# Side-chain swaps in a minibinder against a Bordetella DUF1090 domain-containing protein

Target: MSVLPRLSYWVASTVLIAPALCAQAAPAAAIQDCSALRSCAAKFCHIENDIAAAQANGNTHREAGLRRALSEARGSCTDESLRKDRLQAIDERKEEVQEREEELAEARAKGKQDKINKAQRKLEEAQADLKDAEDELQR

Starting binder: DDDPRRIRIRRIRRRFRFVLWRWRRRNPDEYGFGAGNGSMTPAQRRRRKQQFIAMLRDMMDDDELEEFMRMNGLDYDDEDDDYFFAFIIFQ

A model of the two together, with the target as the first chain:
């Protein structure tokens, strides 16, 4: 008869240990407002926010990858190099829009509606991608 | 330069660079593959490869994708996953 009451105490002790370990985890860093920052500083700020989100979710593999990405970005990012890369991306998106315009013109000349519809969707995607690259230049 | 083959290769390379740009933007840890080879299982590496190939297939038509794979000595076999990732990383 004394064995059953002692087993009940052990169950209660196990419950107390689990909450204490969760409560002792480092609090997630507050999400920063990156909207006043630009270029590399904004890039670092966004990666820091992604780290904070990964911590809050307990995603240790994603957190480790993001910390490596932040370290590499801080070691290599300059505002000049980032601007140059973004301008190159814009030029390449403009070339893609031009080629999608030519593909749409070819499809219309052949008169096949399914081909015209596909070419139109690809042109619209290329135009959206160009807009995204132009917006990225301002960040 | 008016050489149709050269124009096609240039288009394939530009479309690949755009997929890389989009991939890196969506995966701010640069390549989206996590920390080192020891942290990813073969299934995780295969899934990441399939995601990247799906982005290529969305950007390119089937003929362009096949030519891209041949030009760079890439294939869809799981045994080449490490080579595929090395190729992407060093672009």
């Amino acid at each position: 008869m004394s064995v059953l009451p002692r087993l009940s105490y052990w169950v209660a002790s196990t419950v107390l240990i689990a909450p204490a370990l969760c409560a002792q985890a480092a609090p997630a860093a507050a999400i920063q407002d990156c909207s006043a920052l630009r270029s590399c500083a904004a890039k670092f700020c966004h990666i820091e926010n992604d780290i904070a989100a990964a911590q809050a979710n307990g995603n240790t593999h994603r957190e480790a990858g993001l910390r490596r990405a932040l370290s590499e970005a801080r070691g290599s990012c300059t505002d000049e190099s980032l601007r140059k890369d973004r301008l190159q991306a814009i030029d390449e998106r403009k070339e893609e829009v031009q080629e999608r315009e030519e593909e749409l013109a070819e499809a219309r000349a052949k008169g096949k509606q399914d081909k015209i519809n596909k070419a139109q969707r690809k042109l619209e995607e290329a135009q959206a991608d160009l807009k995204d690259a132009e917006d990225e230049l301002q960040r | 330069d008016d050489d149709p083959r050269r124009i096609r290769i240039r288009r394939i390379r530009r479309r690949f660079r755009f997929v890389l740009w989009r991939w890196r933007r969506r995966n701010p840890d640069e390549y989206g593959f996590g920390a080192g080879n020891g942290s990813m299982t073969p299934a995780q590496r295969r899934r990441r490869k399939q995601q990247f190939i799906a982005m290529l297939r969305d950007m390119m038509d089937d003929d362009e994708l096949e030519e891209f794979m041949r030009m760079n000595g890439l294939d869809y076999d799981d045994e080449d996953d490490d080579y595929f990732f090395a190729f992407i990383i060093f672009q």

Every structure here was computed, and every statement about binding is a prediction rather than a measurement.

## Helix 1 and the adjoining helix 2

Mutant 1 combined p.Arg11Ala, p.Arg15Ile and p.Asp29Leu in binder helix 1. Arg11 had formed a salt bridge with target Glu99, Arg15 had bridged target Glu96 and Glu103, and Asp29 had grazed target Leu66. Computed binding went down sharply, and no reliable pose emerged. Removing positive charge opposite the glutamates was a likely cause, although the swaps were not separated.

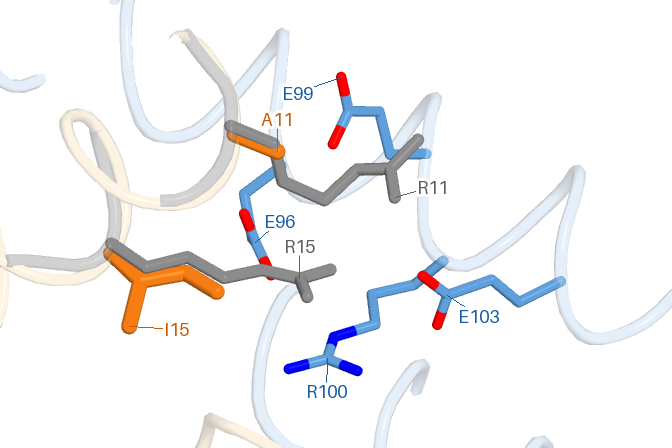
Swaps p.Arg15Ile and p.Arg11Ala near target Glu96, Glu99 and Glu103, with old side chains gray, new ones orange and target residues blue. Dashes in these pictures mark polar contacts in a single prediction; only those that persist from model to model count as bonds in the text.

Mutant 2 carried only p.Asn37Val, at a helix 2 position with no stable target contact. Predicted affinity rose, and this mutant became the baseline. Val37 made no stable contact either, but binder Arg25 gained a salt bridge with target Glu136. Any benefit was presumably indirect.

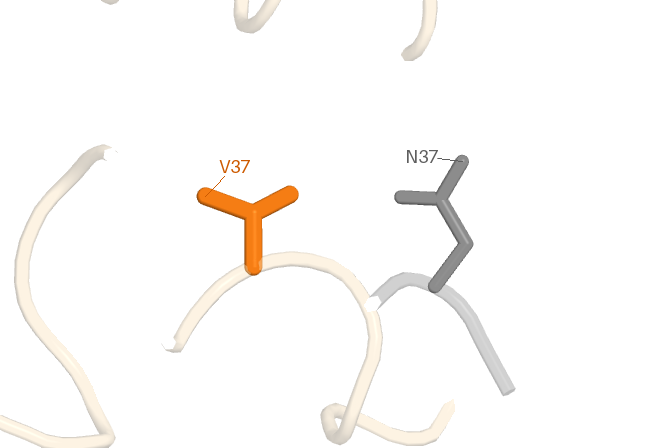
Swap p.Asn37Val, with no target residue near enough to draw.

Mutant 3 introduced p.Arg11Tyr, p.Arg17Ile, p.Pro28Arg and p.Asp29Ser. In the baseline, Arg11, Arg17 and Asp29 paired with target Glu99, Glu92 and Arg62, respectively, while Pro28 brushed target Ala69. The set was predicted to be strongly deleterious. It could not be placed with confidence, plausibly because uncharged replacements could not sustain those ion pairs.

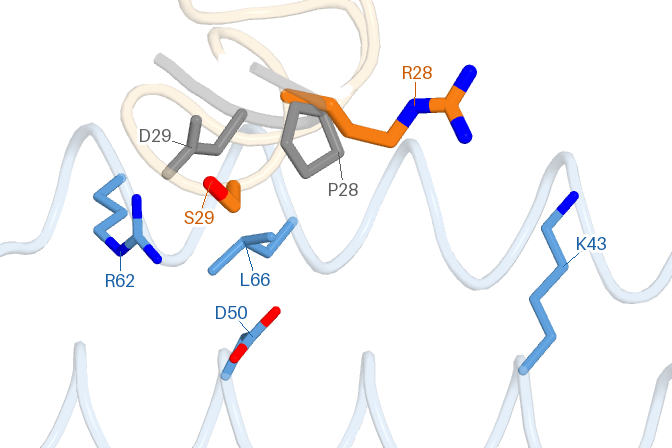
Swaps p.Pro28Arg and p.Asp29Ser near target Asp50, Arg62 and Leu66.

## Helix 1 and the target's glutamates

Mutant 4 was the single swap p.Arg14Leu. Arg14 had rested against target Glu92 and Glu95 and formed salt bridges with Glu95, Glu96 and Glu99. Predicted affinity fell steeply, leaving no dependable pose. Leucine offered hydrophobic bulk but no charge, suggesting that this acidic cluster needed a long, positive partner.

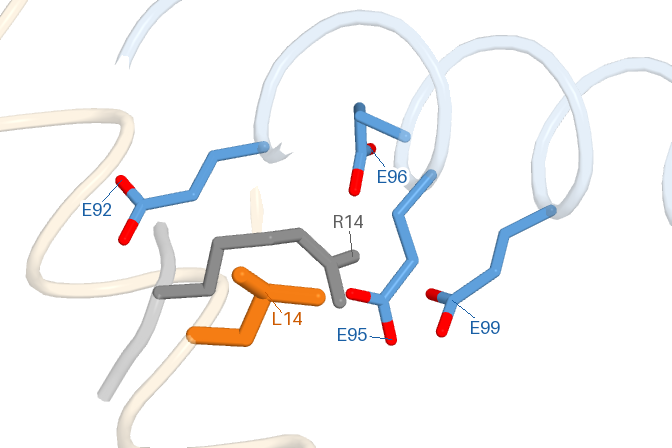
Swap p.Arg14Leu amid target Glu92, Glu95, Glu96 and Glu99.

In mutant 5, p.Arg11Lys and p.Arg15Lys accompanied p.Glu30Lys. Arg11 had engaged target Glu99, and Arg15 target Glu96, Glu99 and Glu103; Glu30 had no lasting contact. Computed binding dropped heavily, and the placement became uncertain. Lysine kept the charge but lacked arginine's broad guanidinium group, which can hydrogen-bond to several carboxylates. That difference may have mattered, though the charge reversal at position 30 could also have contributed.

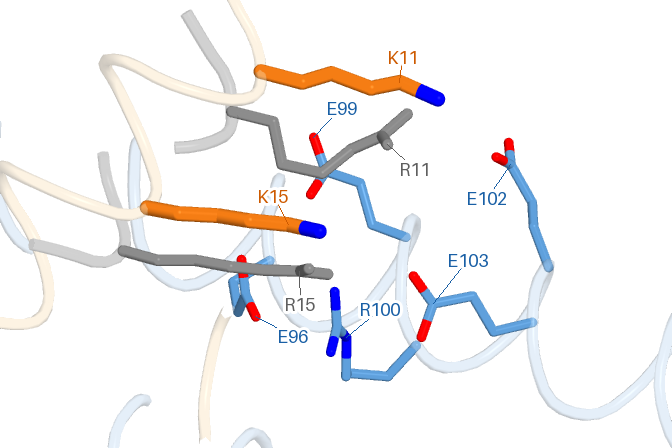
Swaps p.Arg15Lys and p.Arg11Lys facing target Glu96, Glu99 and Glu103.

Mutant 6 comprised p.Arg15His, p.Phe18Arg and p.Arg22Gln. Beside Arg15 and its glutamate partners, Phe18 had lain against target Arg93 and Asp129, and Arg22 had paired with that aspartate. A large fall in affinity was predicted, with no credible pose. Weakened charge pairing and repulsion between the new Arg18 and target Arg93 were both possible explanations.

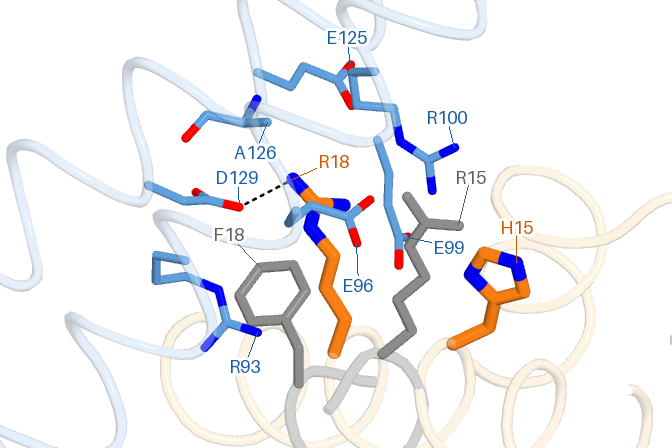
Swaps p.Phe18Arg and p.Arg15His near target Arg93, Glu96 and Asp129.

Mutant 7 joined p.Arg15Tyr, p.Arg17Lys and p.Arg25Asn. These arginines had bridged, respectively, the target's glutamates around Glu99, its Glu92 and its Glu136. Computed binding went far down. No trustworthy complex resulted, probably reflecting the reduced positive charge along helix 1.

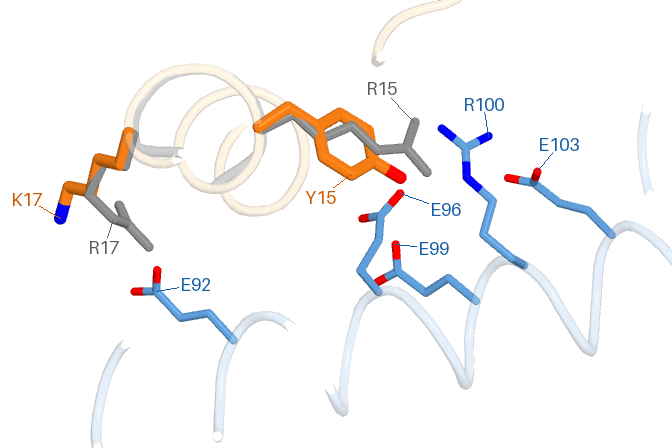
Swaps p.Arg15Tyr and p.Arg17Lys near target Glu92, Glu96 and Glu103.

## Helix 1 and the helix 3 contact

Mutant 8 carried p.Arg17His, p.Arg22Lys, p.Glu30Trp and p.Asp58Gln. Arg17 and Arg22 had paired with target Glu92 and Asp129, while Glu30 had no partner. Asp58, in helix 3, had held target Lys122 through a salt bridge and a backbone hydrogen bond. Predicted affinity fell. In a shifted pose, Lys22 kept its bridge, Gln58 kept only the backbone bond, His17 and Trp30 made no stable contact, and binder Tyr31 reached target Ala69. The lost ion pairs probably outweighed that gain.

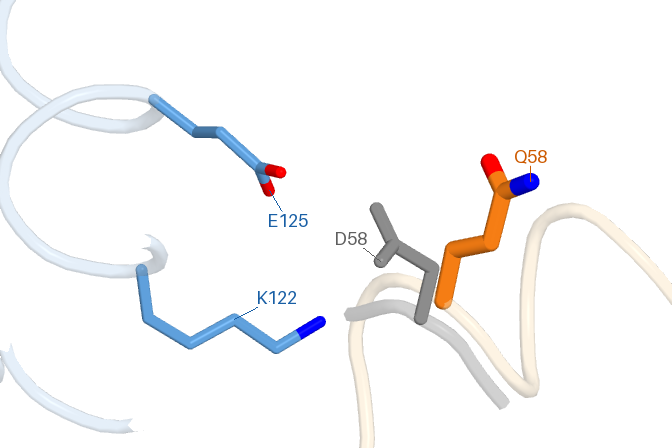
Swap p.Asp58Gln beside target Lys122 and Glu125.

Mutant 9 isolated p.Arg17His, at the position that bridged target Glu92. On its own, the swap was predicted to be deleterious. The contact disappeared and the pose moved, presumably because histidine is shorter and mostly uncharged. This swap could therefore have explained much of mutant 8's result.

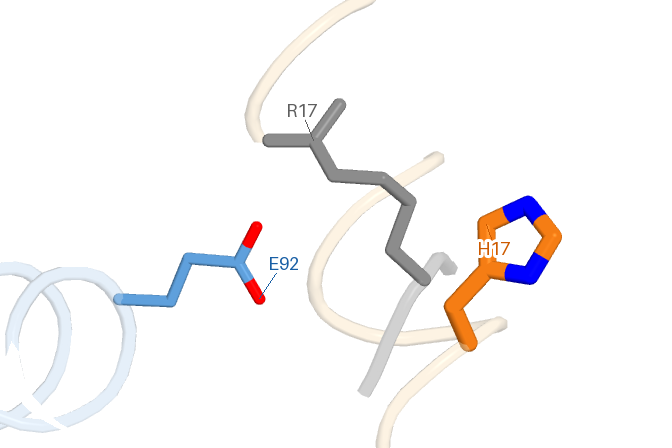
Swap p.Arg17His opposite target Glu92.

Mutant 10 grouped p.Arg14Val, p.Arg25Phe and p.Met59Ala. Arg14 had occupied the target's glutamate cluster, Arg25 had bridged target Glu136, and Met59 had made a backbone hydrogen bond with target Arg100. Computed binding declined severely, without a reliable pose. Given mutant 4, a hydrophobic residue at position 14 may have been sufficient cause.

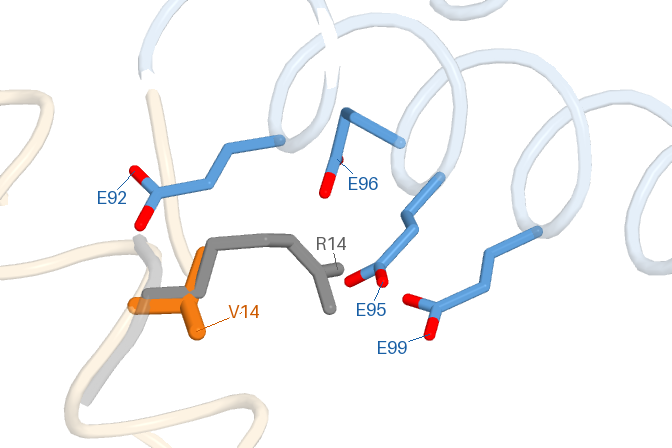
Swap p.Arg14Val amid target Glu92, Glu95, Glu96 and Glu99.

## Position 18 and the interface margins

Mutant 11 combined p.Phe18Ile, p.Pro28Arg and p.Asp29Glu. Phe18 had touched target Arg93 and Asp129, Pro28 had skimmed target Ala69, and Asp29 had contacted target Arg62 and Leu66. The combination was predicted to be beneficial and became the baseline. Ile18 nestled against target Arg93 and Glu96, whereas Arg28 and Glu29 made no stable contact. As the pose shifted, binder Trp21 settled against target Asp129 and Asp132, and Arg25 lost its bridge. The smaller isoleucine may have let helix 1 seat better, but it was not tested alone.

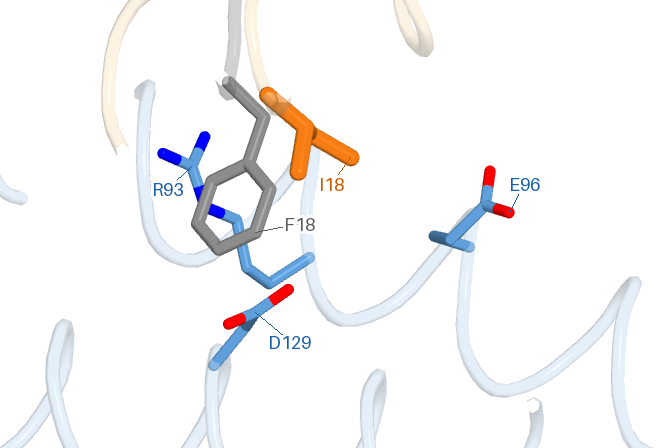
Swap p.Phe18Ile near target Arg93, Glu96 and Asp129.

Mutant 12 introduced p.Arg22His, p.Phe33Leu, p.Gly34Asn and p.Asp58Glu. Arg22 and Asp58 had paired with target Asp129 and Lys122; in the loop, Phe33 had touched target Ile47 and Gly34 had grazed target Ala69. Computed binding was essentially unchanged, so the baseline was kept. In a new pose, His22 and Asn34 hydrogen-bonded to target Glu96 and Glu72, Leu33 added target Leu66 and Ala69, and Glu58 disengaged. Binder Arg11 gained bridges to target Glu102 and Glu106, while Arg14 lost those to Glu95 and Glu96. Gains and losses apparently balanced.

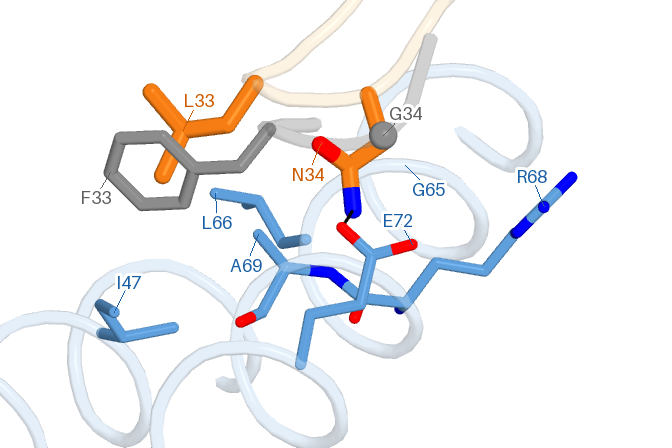
Swaps p.Phe33Leu and p.Gly34Asn near target Ile47, Leu66, Ala69 and Glu72.

Mutant 13 comprised p.Glu29Arg, p.Gly36Glu, p.Ser39Tyr and p.Asp58Glu. Glu29 and Gly36 had lacked stable partners, Ser39 had brushed target His61, and Asp58 had held target Lys122. The set was predicted to be neutral and was not retained. Tyr39 leaned on His61, and Glu58 bridged target Arg121 as well as Lys122; positions 29 and 36 stayed free. Such exposed additions may have contributed little.

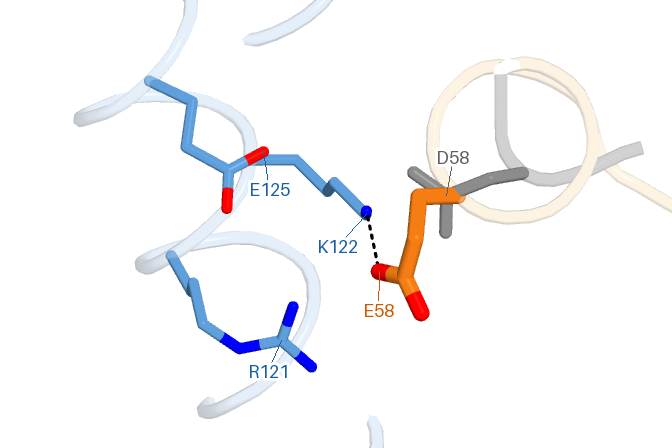
Swap p.Asp58Glu near target Arg121, Lys122 and Glu125.

Mutant 14 carried p.Arg70Ala, at a helix 4 position without stable target contact. Predicted affinity held steady, and the baseline stood. Ala70 was equally uninvolved, suggesting that the binder's arginines mattered chiefly where they faced acidic partners.

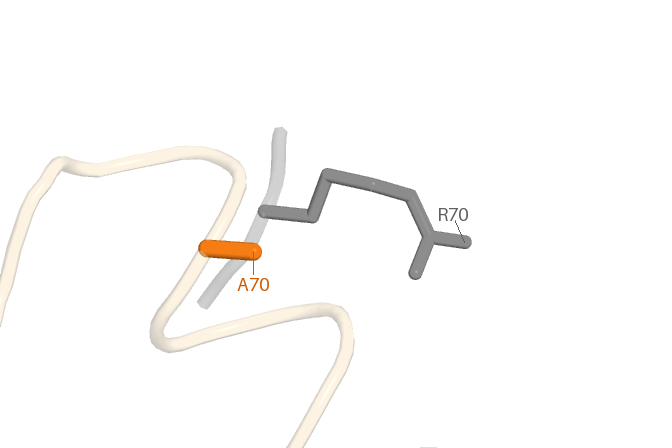
Swap p.Arg70Ala, with no target residue near enough to draw.

Mutant 15 tested p.Gly36Ala in helix 2, where glycine had made no lasting contact. The swap was predicted to be neutral and was left behind. Although the pose moved, the added methyl group found no partner.

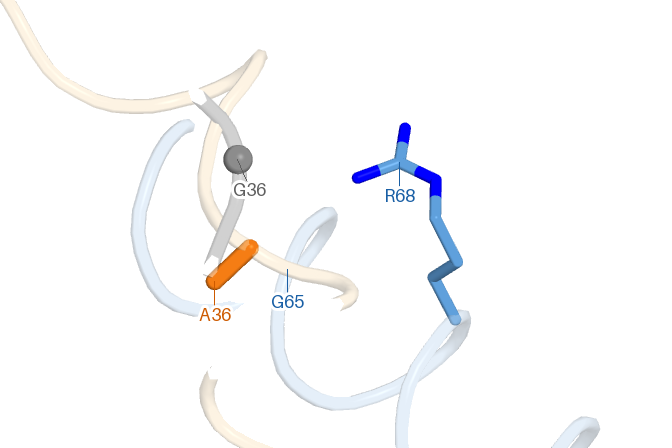
Swap p.Gly36Ala near target Gly65 and Arg68.

## Helix 1 and the target's aspartates

Mutant 16 joined p.Ile18Thr, p.Arg22Tyr and p.Tyr31Trp. Ile18 had rested on target Arg93 and Glu96, Arg22 had bridged target Asp129, and Tyr31 had no stable contact. Computed binding went down markedly. In a displaced pose, Thr18 and Trp31 only grazed the target, Tyr22 hydrogen-bonded to Asp129, and binder Trp21 lost target Asp129 and Asp132. New backbone bonds to target Arg62 and Arg68 apparently could not offset the looser central packing and lost charge.

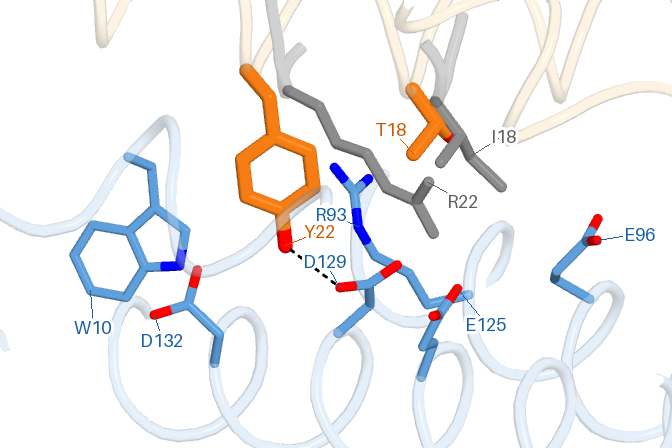
Swaps p.Arg22Tyr and p.Ile18Thr near target Arg93, Glu96 and Asp129.

Mutant 17 grouped p.Arg15Lys, p.Arg17Met and p.Asp58Ile. Arg15 had bridged target Glu96, Glu99 and Glu103, Arg17 target Glu92, and Asp58 target Lys122. Predicted affinity fell a long way. No dependable pose remained, plausibly because methionine and isoleucine could not form ion pairs and lysine replaced arginine imperfectly.

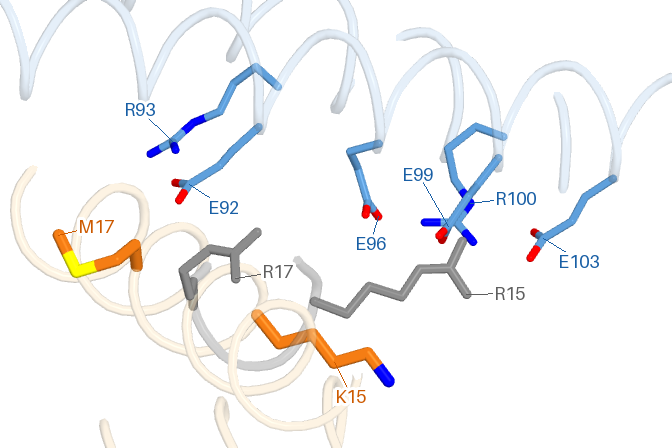
Swaps p.Arg15Lys and p.Arg17Met near target Glu92, Glu96, Glu99 and Glu103.

Mutant 18 combined p.Ile9Leu, p.Trp21Tyr, p.Arg48Leu and p.Asp80Gly. Only Trp21 had steadily touched the target, at Arg93, Asp129 and Asp132. Computed binding went up, and the swaps were adopted. Tyr21 hydrogen-bonded to target Asp132, while the other new residues remained unengaged. A hydroxyl group plausibly suited this acidic site, though indirect effects of the accompanying swaps could not be excluded.

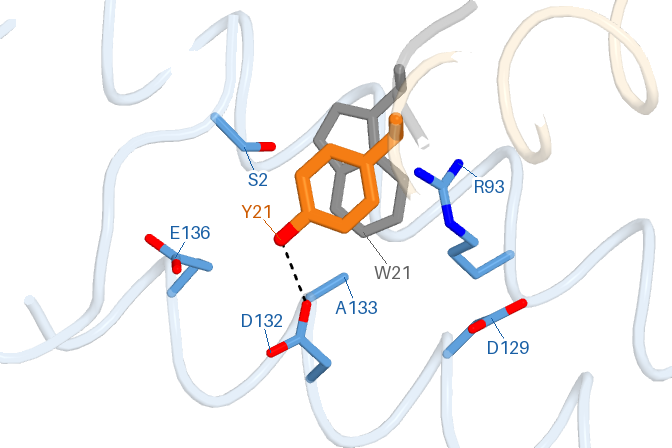
Swap p.Trp21Tyr near target Arg93, Asp129 and Asp132.

## The interface as a whole

Mutant 18, which also inherited the swaps of mutants 2 and 11, was the best design. Its interface was confidently modelled, and its predicted binding far exceeded that of the starting binder.

Final binder: DDDPRRIRLRRIRRRFRIVLYRWRRRNREEYGFGAGVGSMTPAQRRRLKQQFIAMLRDMMDDDELEEFMRMNGLDYDDEGDDYFFAFIIFQ

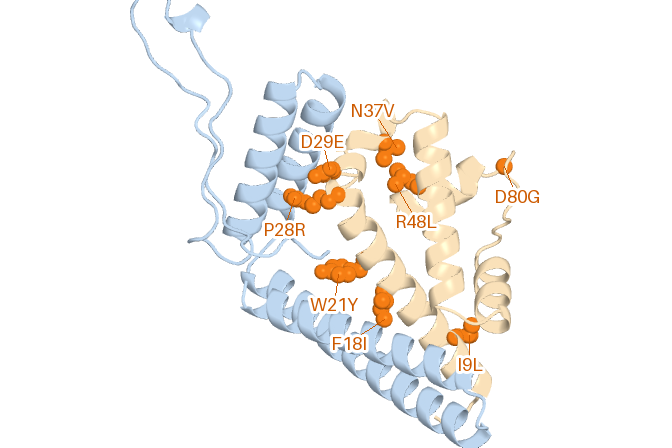
The final complex, with the target pale blue, the binder pale orange and side chains differing from the start as orange spheres.

The predictions favored a helix presenting arginines at binder positions 11, 14, 15 and 17 to the target's glutamates from Glu92 to Glu103. Single swaps supported Arg14 and Arg17; the evidence for Arg11 and Arg15 came only from combinations. The best model also placed hydrophobic Ile18 against target Arg93 and Glu96, and hydrogen-bonding Tyr21 with positive Arg22 and Arg25 at target Asp129 and Asp132.

At the margins, binder Arg28 paired with target Asp50, Phe33 covered target Ile47, acidic Asp58 held target Lys122, and Met59 made a backbone bond with target Arg100. Binder positions 36 and 70 appeared tolerant. Above all, the predictions argued against trading the glutamate-facing arginines for uncharged residues, and gave no support for lysine as a substitute.